# Designing a nanobody against a Fic family toxin

The target is the Fic family toxin component of a Veillonellaceae toxin-antitoxin system, possibly just one domain of it: MGNDLYPSLYDKAAQLCYGIANNHPFIDGNKRTALHSMYVYLIINGYDITASQQDVENLIINVAAGNITNTELAYWLKVNTKEITRN

The starting nanobody is: EVQLVESGGGLVQPGGSLRLSCAASGGTFSDYIVGWFRQAPGKEREFVAAIVVEDGFTAYADSVKGRFTISADNSKNTAYLQMNSLKPEDTAVYYCAKLGFGDADDWGQGTLVTVSS

Residues are numbered sequentially along each chain, without an antibody numbering scheme. The site on the target includes helical residues from Arg32 to Ile44, along with Gln53 and Val56. Strands supply Asp48, Ile49 and Lys82, and loops supply Thr50 to Ser52 and Ile84 to Asn87.

All structures and outcomes here are predictions from a structural model, unverified by experiment. Each round mutates the running best, initially the starting nanobody, which the model cannot place reliably on the target.

## Round 1: p.Phe101His/p.Asp105Pro

Following p.Phe101His/p.Asp105Pro, the target is predicted to be bound worse than by the running best. Both mutations lie in the binder's CDR3, where one makes a ring more polar and the other trades a charge for a rigid backbone. Neither design docks convincingly, so contacts offer no explanation.

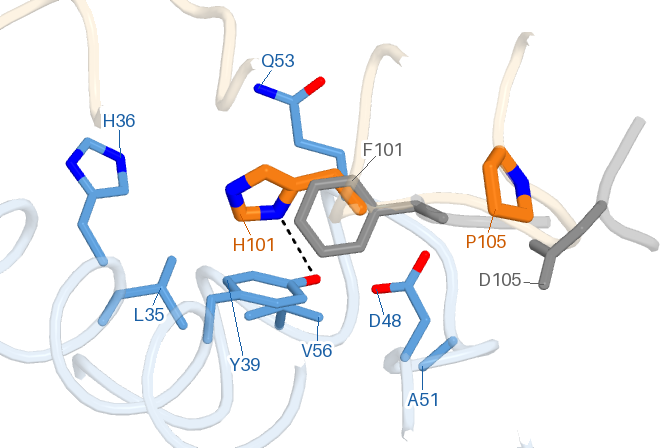
The p.Phe101His/p.Asp105Pro mutations near target Tyr39, Asp48 and Gln53, with old side chains gray, new ones orange and target residues blue. The close-ups each come from a single predicted structure, whose polar contacts are dashed; only those that persist from model to model count as bonds in the text.

## Round 2: p.Gly100Leu/p.Gly102Phe

Introducing p.Gly100Leu/p.Gly102Phe is expected to lower binding. Two flexible CDR3 glycines gain bulky hydrophobic side chains, which may restrict the loop's shape. The binder's placement remains uncertain, and the starting design stays.

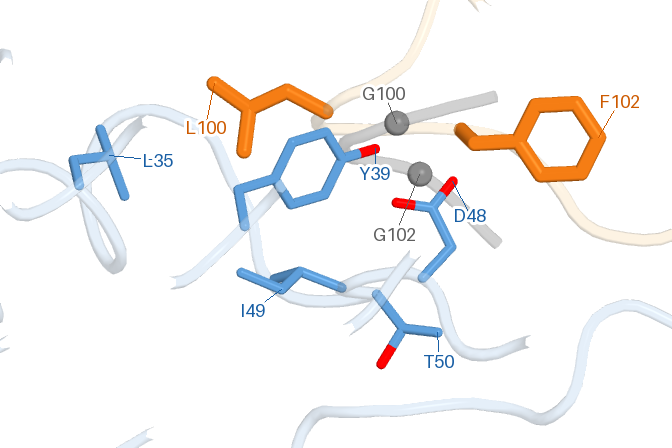
The p.Gly100Leu/p.Gly102Phe mutations with target Tyr39, Asp48, Ile49 and Thr50.

## Round 3: p.Ile33Thr/p.Val52Ile

Relative to the running best, p.Ile33Thr/p.Val52Ile makes the predicted interaction stronger. A defined pose emerges: Thr33 in CDR1 rests against target Tyr39, and Ile52 in CDR2 against target His36 and Val40. The smaller threonine and longer isoleucine may together fit this helix face better, though their contributions cannot be separated. Both are carried forward.

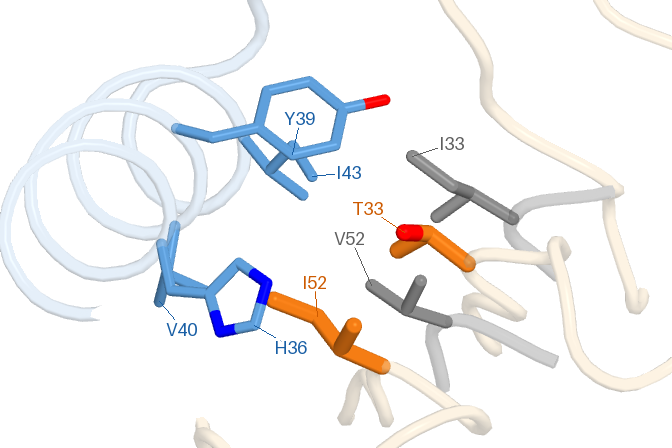
The p.Ile33Thr/p.Val52Ile mutations with target His36, Tyr39, Val40 and Ile43.

## Round 4: p.Phe101Tyr/p.Asp105Pro

Incorporating p.Phe101Tyr/p.Asp105Pro leaves predicted affinity about the same. Binder Tyr101 keeps phenylalanine's contacts with target Ser52, Gln53 and Val56, but loses those with Tyr39 and Ile49. Binder Asp105 forms a salt bridge with target Lys82 yet sits near the like-charged Asp48. Proline removes both attraction and repulsion, which may offset each other, and only grazes the target. The running best is unchanged.

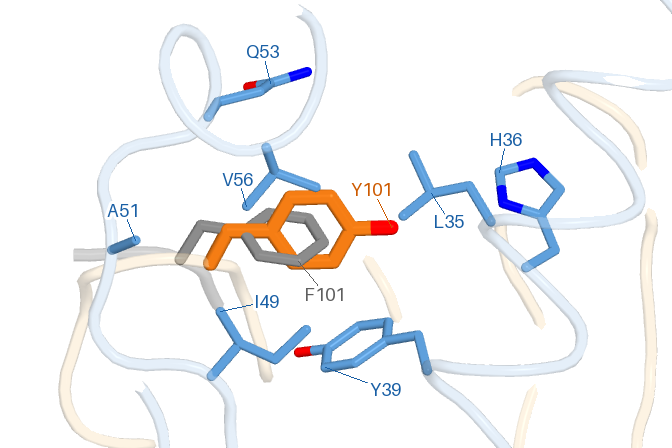
The p.Phe101Tyr mutation with target Tyr39, Ile49, Gln53 and Val56.

## Round 5: p.Gly102Gln/p.Asp105Pro

With p.Gly102Gln/p.Asp105Pro in place, the binder is predicted to outbind the running best. Binder Gln102, like the glycine, only brushes target Ile49, Thr50 and Ala51, while Pro105 again removes both charge interactions. Framework Arg45 exchanges a hydrogen bond to the backbone of target Ile84 for contact with the like-charged Arg86. These contacts do not explain the gain, which might come from a less flexible CDR3. Both mutations are kept.

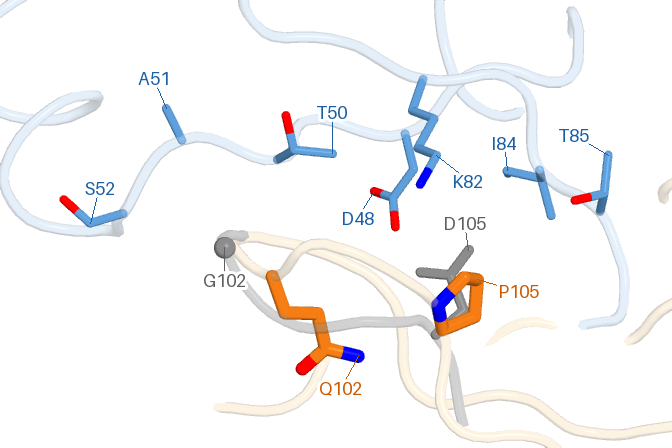
The p.Gly102Gln/p.Asp105Pro mutations with target Asp48, Thr50, Ala51, Lys82 and Ile84.

## Round 6: p.Phe101His/p.Ala104Glu

Following p.Phe101His/p.Ala104Glu, the target is predicted to be bound better than by the running best. Binder His101 preserves the main-chain hydrogen bond with target Ile49 and still lies against Ser52, Gln53 and Val56. Unlike phenylalanine, it also hydrogen-bonds to the backbone of target Ala51 and Gln53, so a polar ring seems to suit this spot.

Binder Glu104 just reaches target Lys82, whereas alanine has no lasting contact. Elsewhere, binder Arg45 regains its bond to target Ile84, and binder Leu99 now touches that residue too. The pair is carried forward. His101 also features in round 1, so its value may depend on the surrounding sequence.

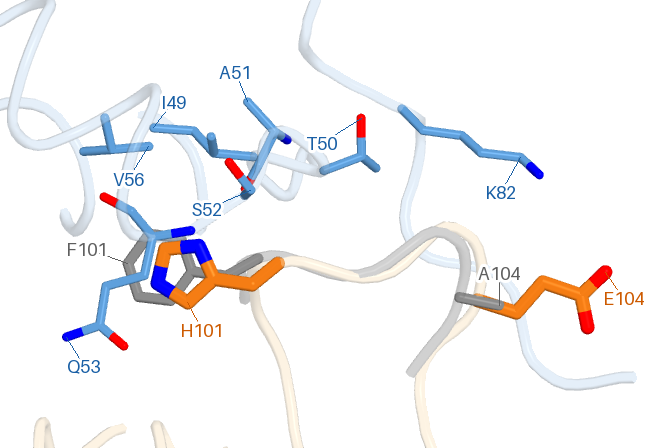
The p.Phe101His/p.Ala104Glu mutations with target Ile49, Ala51, Gln53, Val56 and Lys82.

## Round 7: p.Thr33Leu/p.Ile52Leu

Introducing p.Thr33Leu/p.Ile52Leu is expected to lower binding sharply. In CDR1, Leu33 contacts target Ile43 instead of Tyr39, while in CDR2, Leu52 keeps the contact with target His36. Both old residues branch next to the backbone and leucine branches farther out, so the shapes may fit the helix poorly. The pair is dropped.

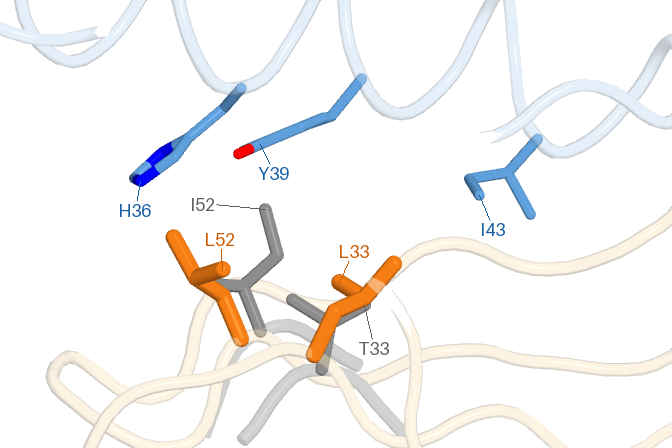
The p.Thr33Leu/p.Ile52Leu mutations with target His36, Tyr39 and Ile43.

## Round 8: p.Ala50Phe/p.Asp55Tyr

Relative to the running best, p.Ala50Phe/p.Asp55Tyr makes the predicted interaction much weaker, and the pose becomes unreliable. In CDR2, Asp55 forms a salt bridge with target Arg32 and a hydrogen bond with His36, and tyrosine lacks the charge for that pairing. Binder Ala50 has no persistent target contact, but a ring there could crowd its neighbours. Neither mutation is kept.

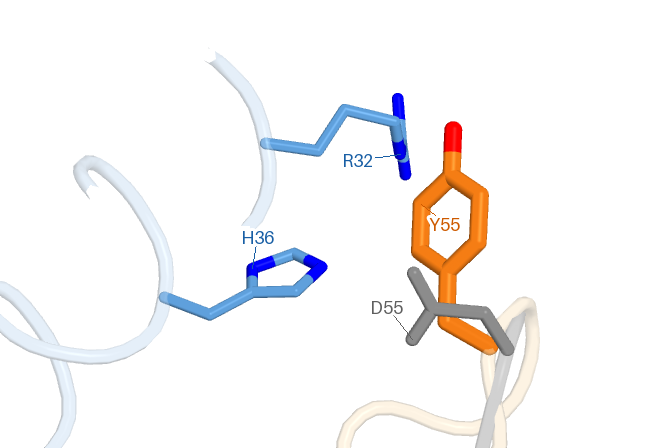
The p.Asp55Tyr variant overlaid on the earlier pose, with target Arg32 and His36.

## Round 9: p.Phe57Ser/p.Leu99Lys

Incorporating p.Phe57Ser/p.Leu99Lys greatly reduces predicted affinity. In the running best, CDR2 Phe57 covers target His36 and Val40, and CDR3 Leu99 sits against target Ile43 and Ile84. The variant docks differently, with Ser57 against target Ile84 and Thr85, and Lys99 skimming target Ile44 and Asn45. Making both hydrophobic residues polar probably removes what holds the original orientation. The running best stands.

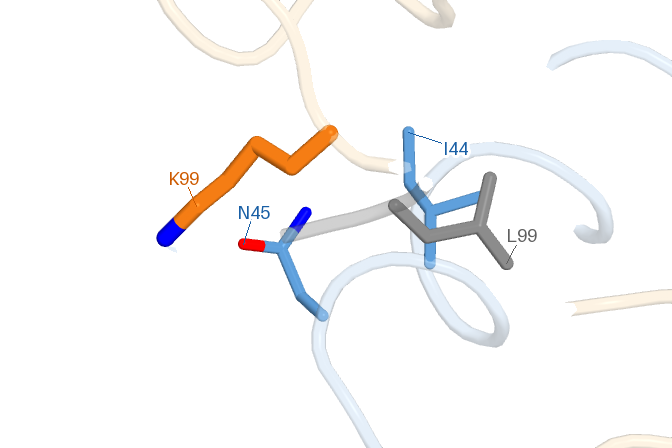
The p.Leu99Lys mutation with target Ile44 and Asn45, the old binder overlaid on the new pose.

## Round 10: p.Asp55Gln/p.Leu99Tyr

With p.Asp55Gln/p.Leu99Tyr in place, the binder is predicted to fall far short of the running best and has no dependable pose. Binder Gln55 can hydrogen-bond but cannot form a salt bridge with target Arg32. Binder Tyr99 substitutes a broad ring for the leucine that meets target Ile43 and Ile84. Either could be responsible, and both are discarded.

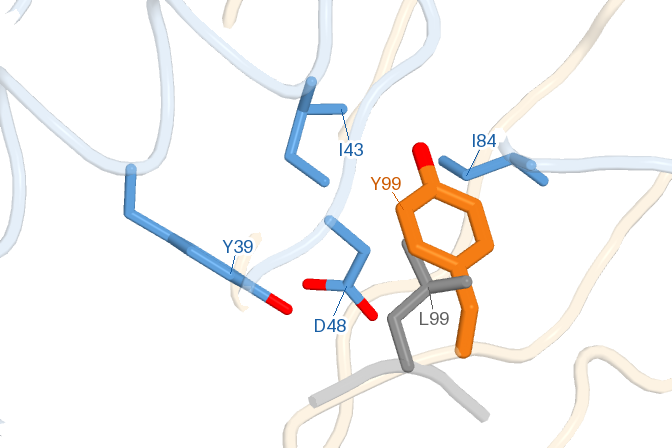
The p.Leu99Tyr mutation with target Tyr39, Ile43, Asp48 and Ile84.

## Round 11: p.Ile52Leu/p.His101Gln

Following p.Ile52Leu/p.His101Gln, the target is predicted to be bound worse than by the running best. Binder Leu52 touches target Tyr39 as well as His36. Binder Gln101 keeps the main-chain bond with target Ile49, but loses histidine's hydrogen bonds to Ala51 and Gln53 and its contacts with Ser52 and Val56. Polarity alone seems insufficient there. The milder loss than in round 7 also hints that Leu33 contributes to that earlier result. The pair is dropped.

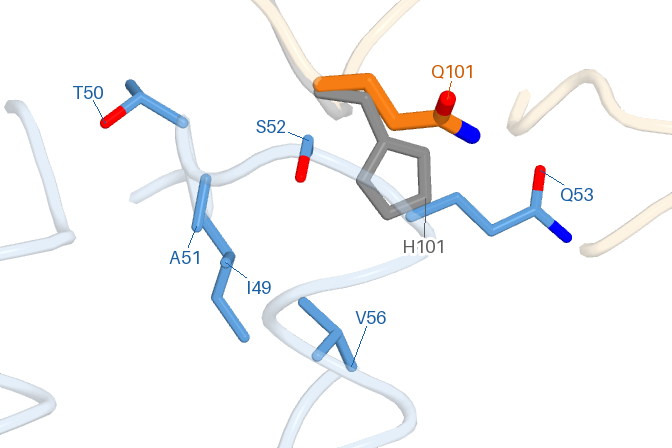
The p.His101Gln mutation with target Ile49, Ala51, Ser52, Gln53 and Val56.

## Round 12: p.Thr33Ile/p.His101Phe

Introducing p.Thr33Ile/p.His101Phe, which restores two starting residues, is expected to lower binding. Binder Ile33 meets target Tyr39, as threonine does. Binder Phe101 adds contact with Tyr39, but its ring cannot hydrogen-bond to the backbone of target Ala51 and Gln53. The extra hydrophobic contact apparently does not compensate, and the running best remains.

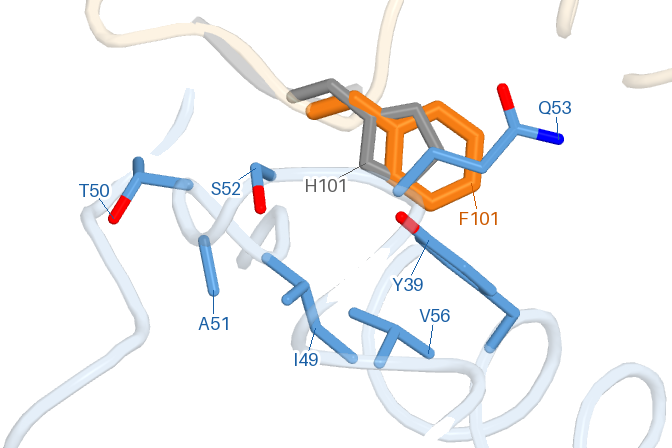
The p.His101Phe mutation with target Tyr39, Ala51, Gln53 and Val56.

## Round 13: p.Leu99Asn/p.Gly100Leu

Relative to the running best, p.Leu99Asn/p.Gly100Leu makes the predicted interaction far weaker, with no reliable docking. Binder Asn99 is a polar substitute for the leucine against target Ile43 and Ile84. Binder Gly100 hydrogen-bonds through its backbone to target Tyr39 and Asp48, a close approach that a side chain may obstruct. Neither mutation is retained.

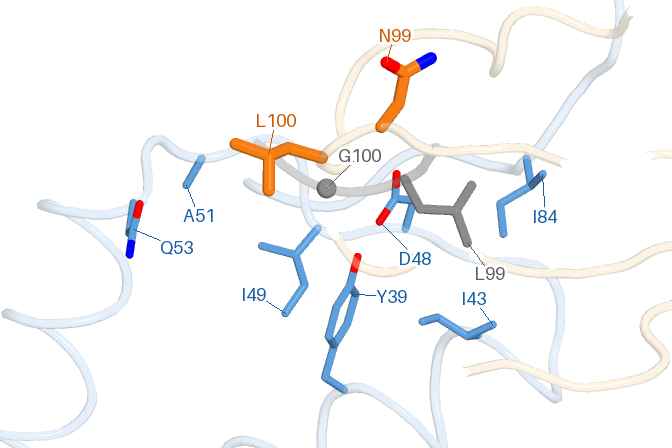
The p.Leu99Asn/p.Gly100Leu variant overlaid on the earlier pose, with target Tyr39, Ile43, Asp48 and Ile84.

## Round 14: p.Thr33Pro/p.Leu99Ala

Incorporating p.Thr33Pro/p.Leu99Ala severely reduces predicted affinity and leaves the pose uncertain. Binder Ala99 is nonpolar but probably too short to reach target Ile43 and Ile84. Binder Pro33 may distort CDR1 where threonine meets target Tyr39. The pair is set aside.

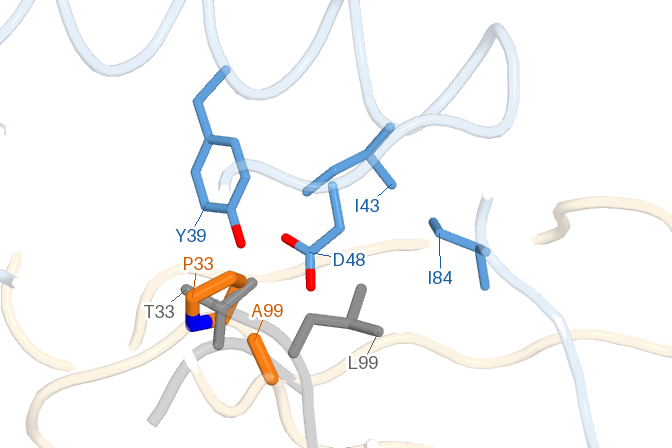
The p.Thr33Pro/p.Leu99Ala variant overlaid on the earlier pose, with target Tyr39, Ile43 and Ile84.

## Round 15: p.Thr33Val/p.His101Phe

With p.Thr33Val/p.His101Phe in place, the binder is predicted to underperform the running best. Binder Val33 is nearly threonine's shape and keeps the contact with target Tyr39. Binder Phe101 again lacks the hydrogen bonds to target Ala51 and Gln53. That loss, shared with rounds 11 and 12, is the likelier cause, although threonine's hydroxyl could also matter. Both mutations are dropped.

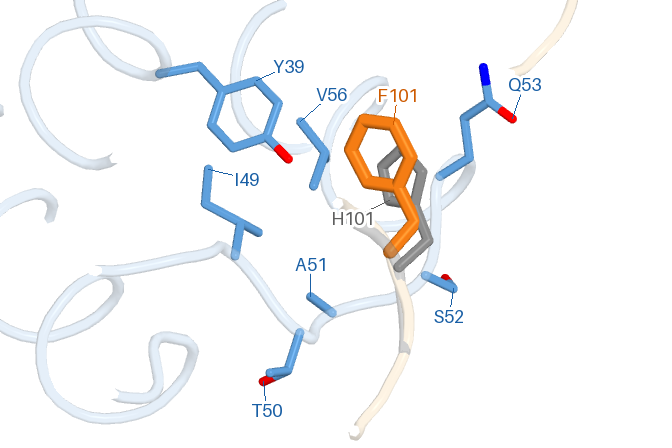
The p.His101Phe mutation with target Ile49, Ala51, Ser52, Gln53 and Val56.

## Round 16: p.Leu99Phe/p.Asp103Phe

Following p.Leu99Phe/p.Asp103Phe, the target is predicted to be bound far worse than by the running best, and no clear pose survives. Binder Phe99 is hydrophobic, but its flat ring may fit target Ile43 and Ile84 poorly. Binder Asp103 bonds to target Lys82 through its backbone, and replacing it removes a nearby negative charge and may reshape CDR3. The running best stays.

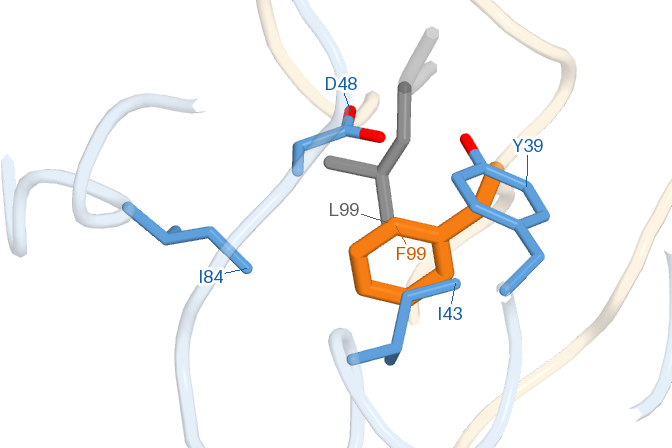
The p.Leu99Phe mutation with target Tyr39, Ile43, Asp48 and Ile84.

## Round 17: p.Ala59Arg/p.Leu99Pro

Introducing p.Ala59Arg/p.Leu99Pro is expected to lower binding steeply, and the binder's placement becomes doubtful. In CDR2, Ala59 lies against target Val40, where a long, charged arginine is probably hard to accommodate. Binder Pro99 gives up leucine's reach toward target Ile43 and Ile84 and constrains the backbone beside binder Gly100. Neither is kept.

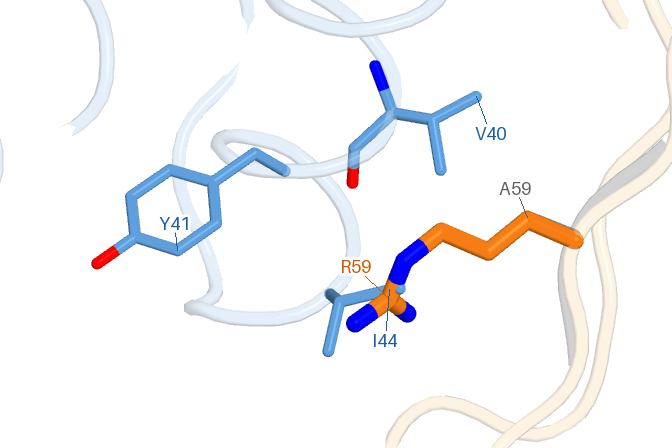
The p.Ala59Arg variant overlaid on the earlier pose, with target Val40, Tyr41 and Ile44.

## Round 18: p.His101Phe/p.Gln102Gly

Relative to the running best, p.His101Phe/p.Gln102Gly makes the predicted interaction much weaker. Binder Phe101 adds contact with target Tyr39 and Ile49 but loses all of histidine's hydrogen bonds. Binder Gly102 forms main-chain bonds with target Ile49, Thr50 and Ala51, where glutamine makes only glancing contact. The loss exceeds those with Phe101 in rounds 12 and 15, suggesting that Gln102 helps in a way contacts do not reveal, perhaps by steadying the loop. The pair is discarded.

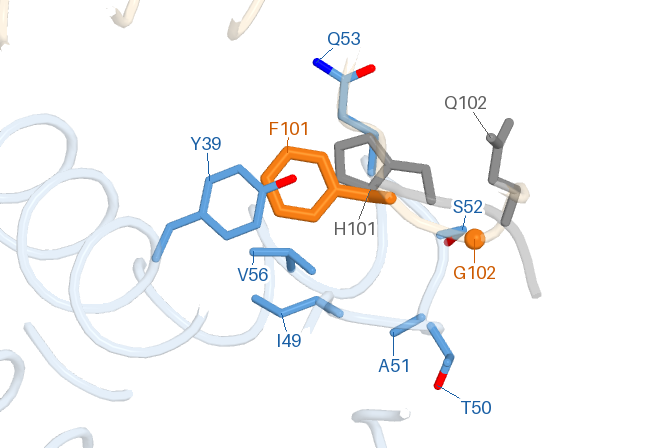
The p.His101Phe/p.Gln102Gly mutations with target Tyr39, Ile49, Thr50, Ala51 and Gln53.

## Round 19: p.Asp31Thr/p.Gly56Ser

Incorporating p.Asp31Thr/p.Gly56Ser boosts predicted affinity. Neither position 31 in CDR1 nor position 56 in CDR2 contacts the target consistently, before or after. Framework Arg45 regains contact with target Arg86, but this hardly explains the gain, which may be an indirect effect of loop shape or charge. Both mutations are kept.

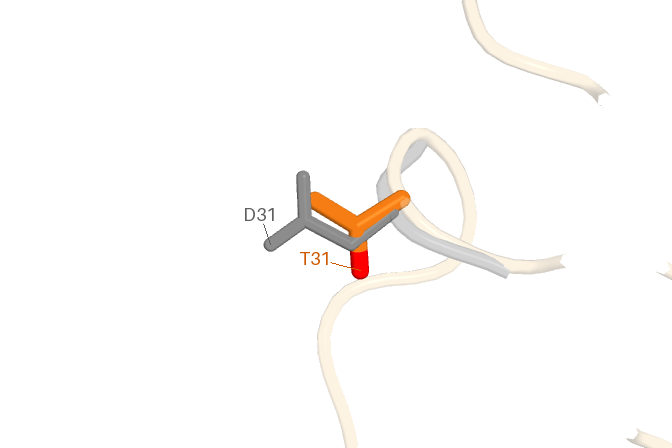
The p.Asp31Thr mutation, with no target residue near enough to be drawn.

## What the target wants from a binder

The best design overall combines the mutations of rounds 3, 5, 6 and 19: EVQLVESGGGLVQPGGSLRLSCAASGGTFSTYTVGWFRQAPGKEREFVAAIIVEDSFTAYADSVKGRFTISADNSKNTAYLQMNSLKPEDTAVYYCAKLGHQDEPDWGQGTLVTVSS

It is predicted to bind far better than the starting nanobody, with moderate confidence in the modelled interface.

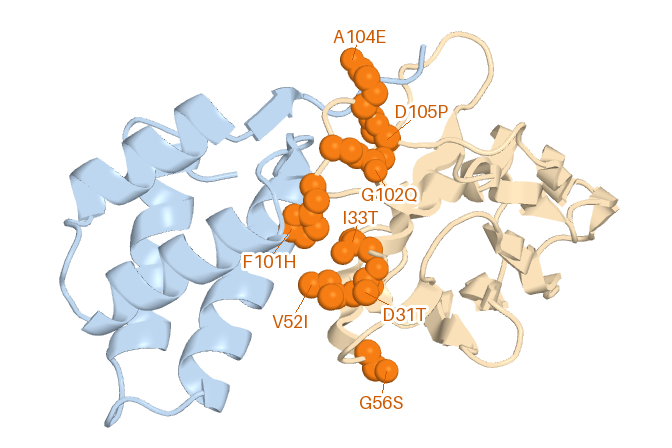
The final complex, with the target pale blue, the binder pale orange and side chains that differ from the start as orange spheres.

Since mutations come in pairs, preferences at single positions are inferences. Along the target's helix, the predictions favor a compact threonine at binder position 33 against Tyr39, isoleucine at 52 against His36 and Tyr39, and an acidic Asp55 paired with Arg32 and His36. Binder Phe57 and the small Ala59 cover target Val40.

In CDR3, they favor Leu99 against target Ile43 and Ile84, and Gly100, whose backbone bonds to target Tyr39 and Asp48. Position 101 appears to need histidine's combination of a ring and hydrogen bonding, which serves the target's stretch from Ala51 to Val56. In the final model, binder Gln102 makes a main-chain bond with target Thr50, and binder Glu104 forms a salt bridge with target Lys82 and a hydrogen bond with Asn87.

The framework also contributes, though no round mutates these residues. Binder Phe47 lies against target Ile43 and Ile44, while binder Phe37, Arg45, Tyr95 and Trp107 meet the target's loop from Ile84 to Arg86.

Above all, the predictions argue against replacing binder Leu99, since every variant that does so fares far worse, whether the substitute is smaller, aromatic or polar. They also disfavor removing the charge at binder position 55, making 57 small and polar, adding bulk at 50, 59 or 100, placing leucine or proline at 33, and returning 102 to glycine.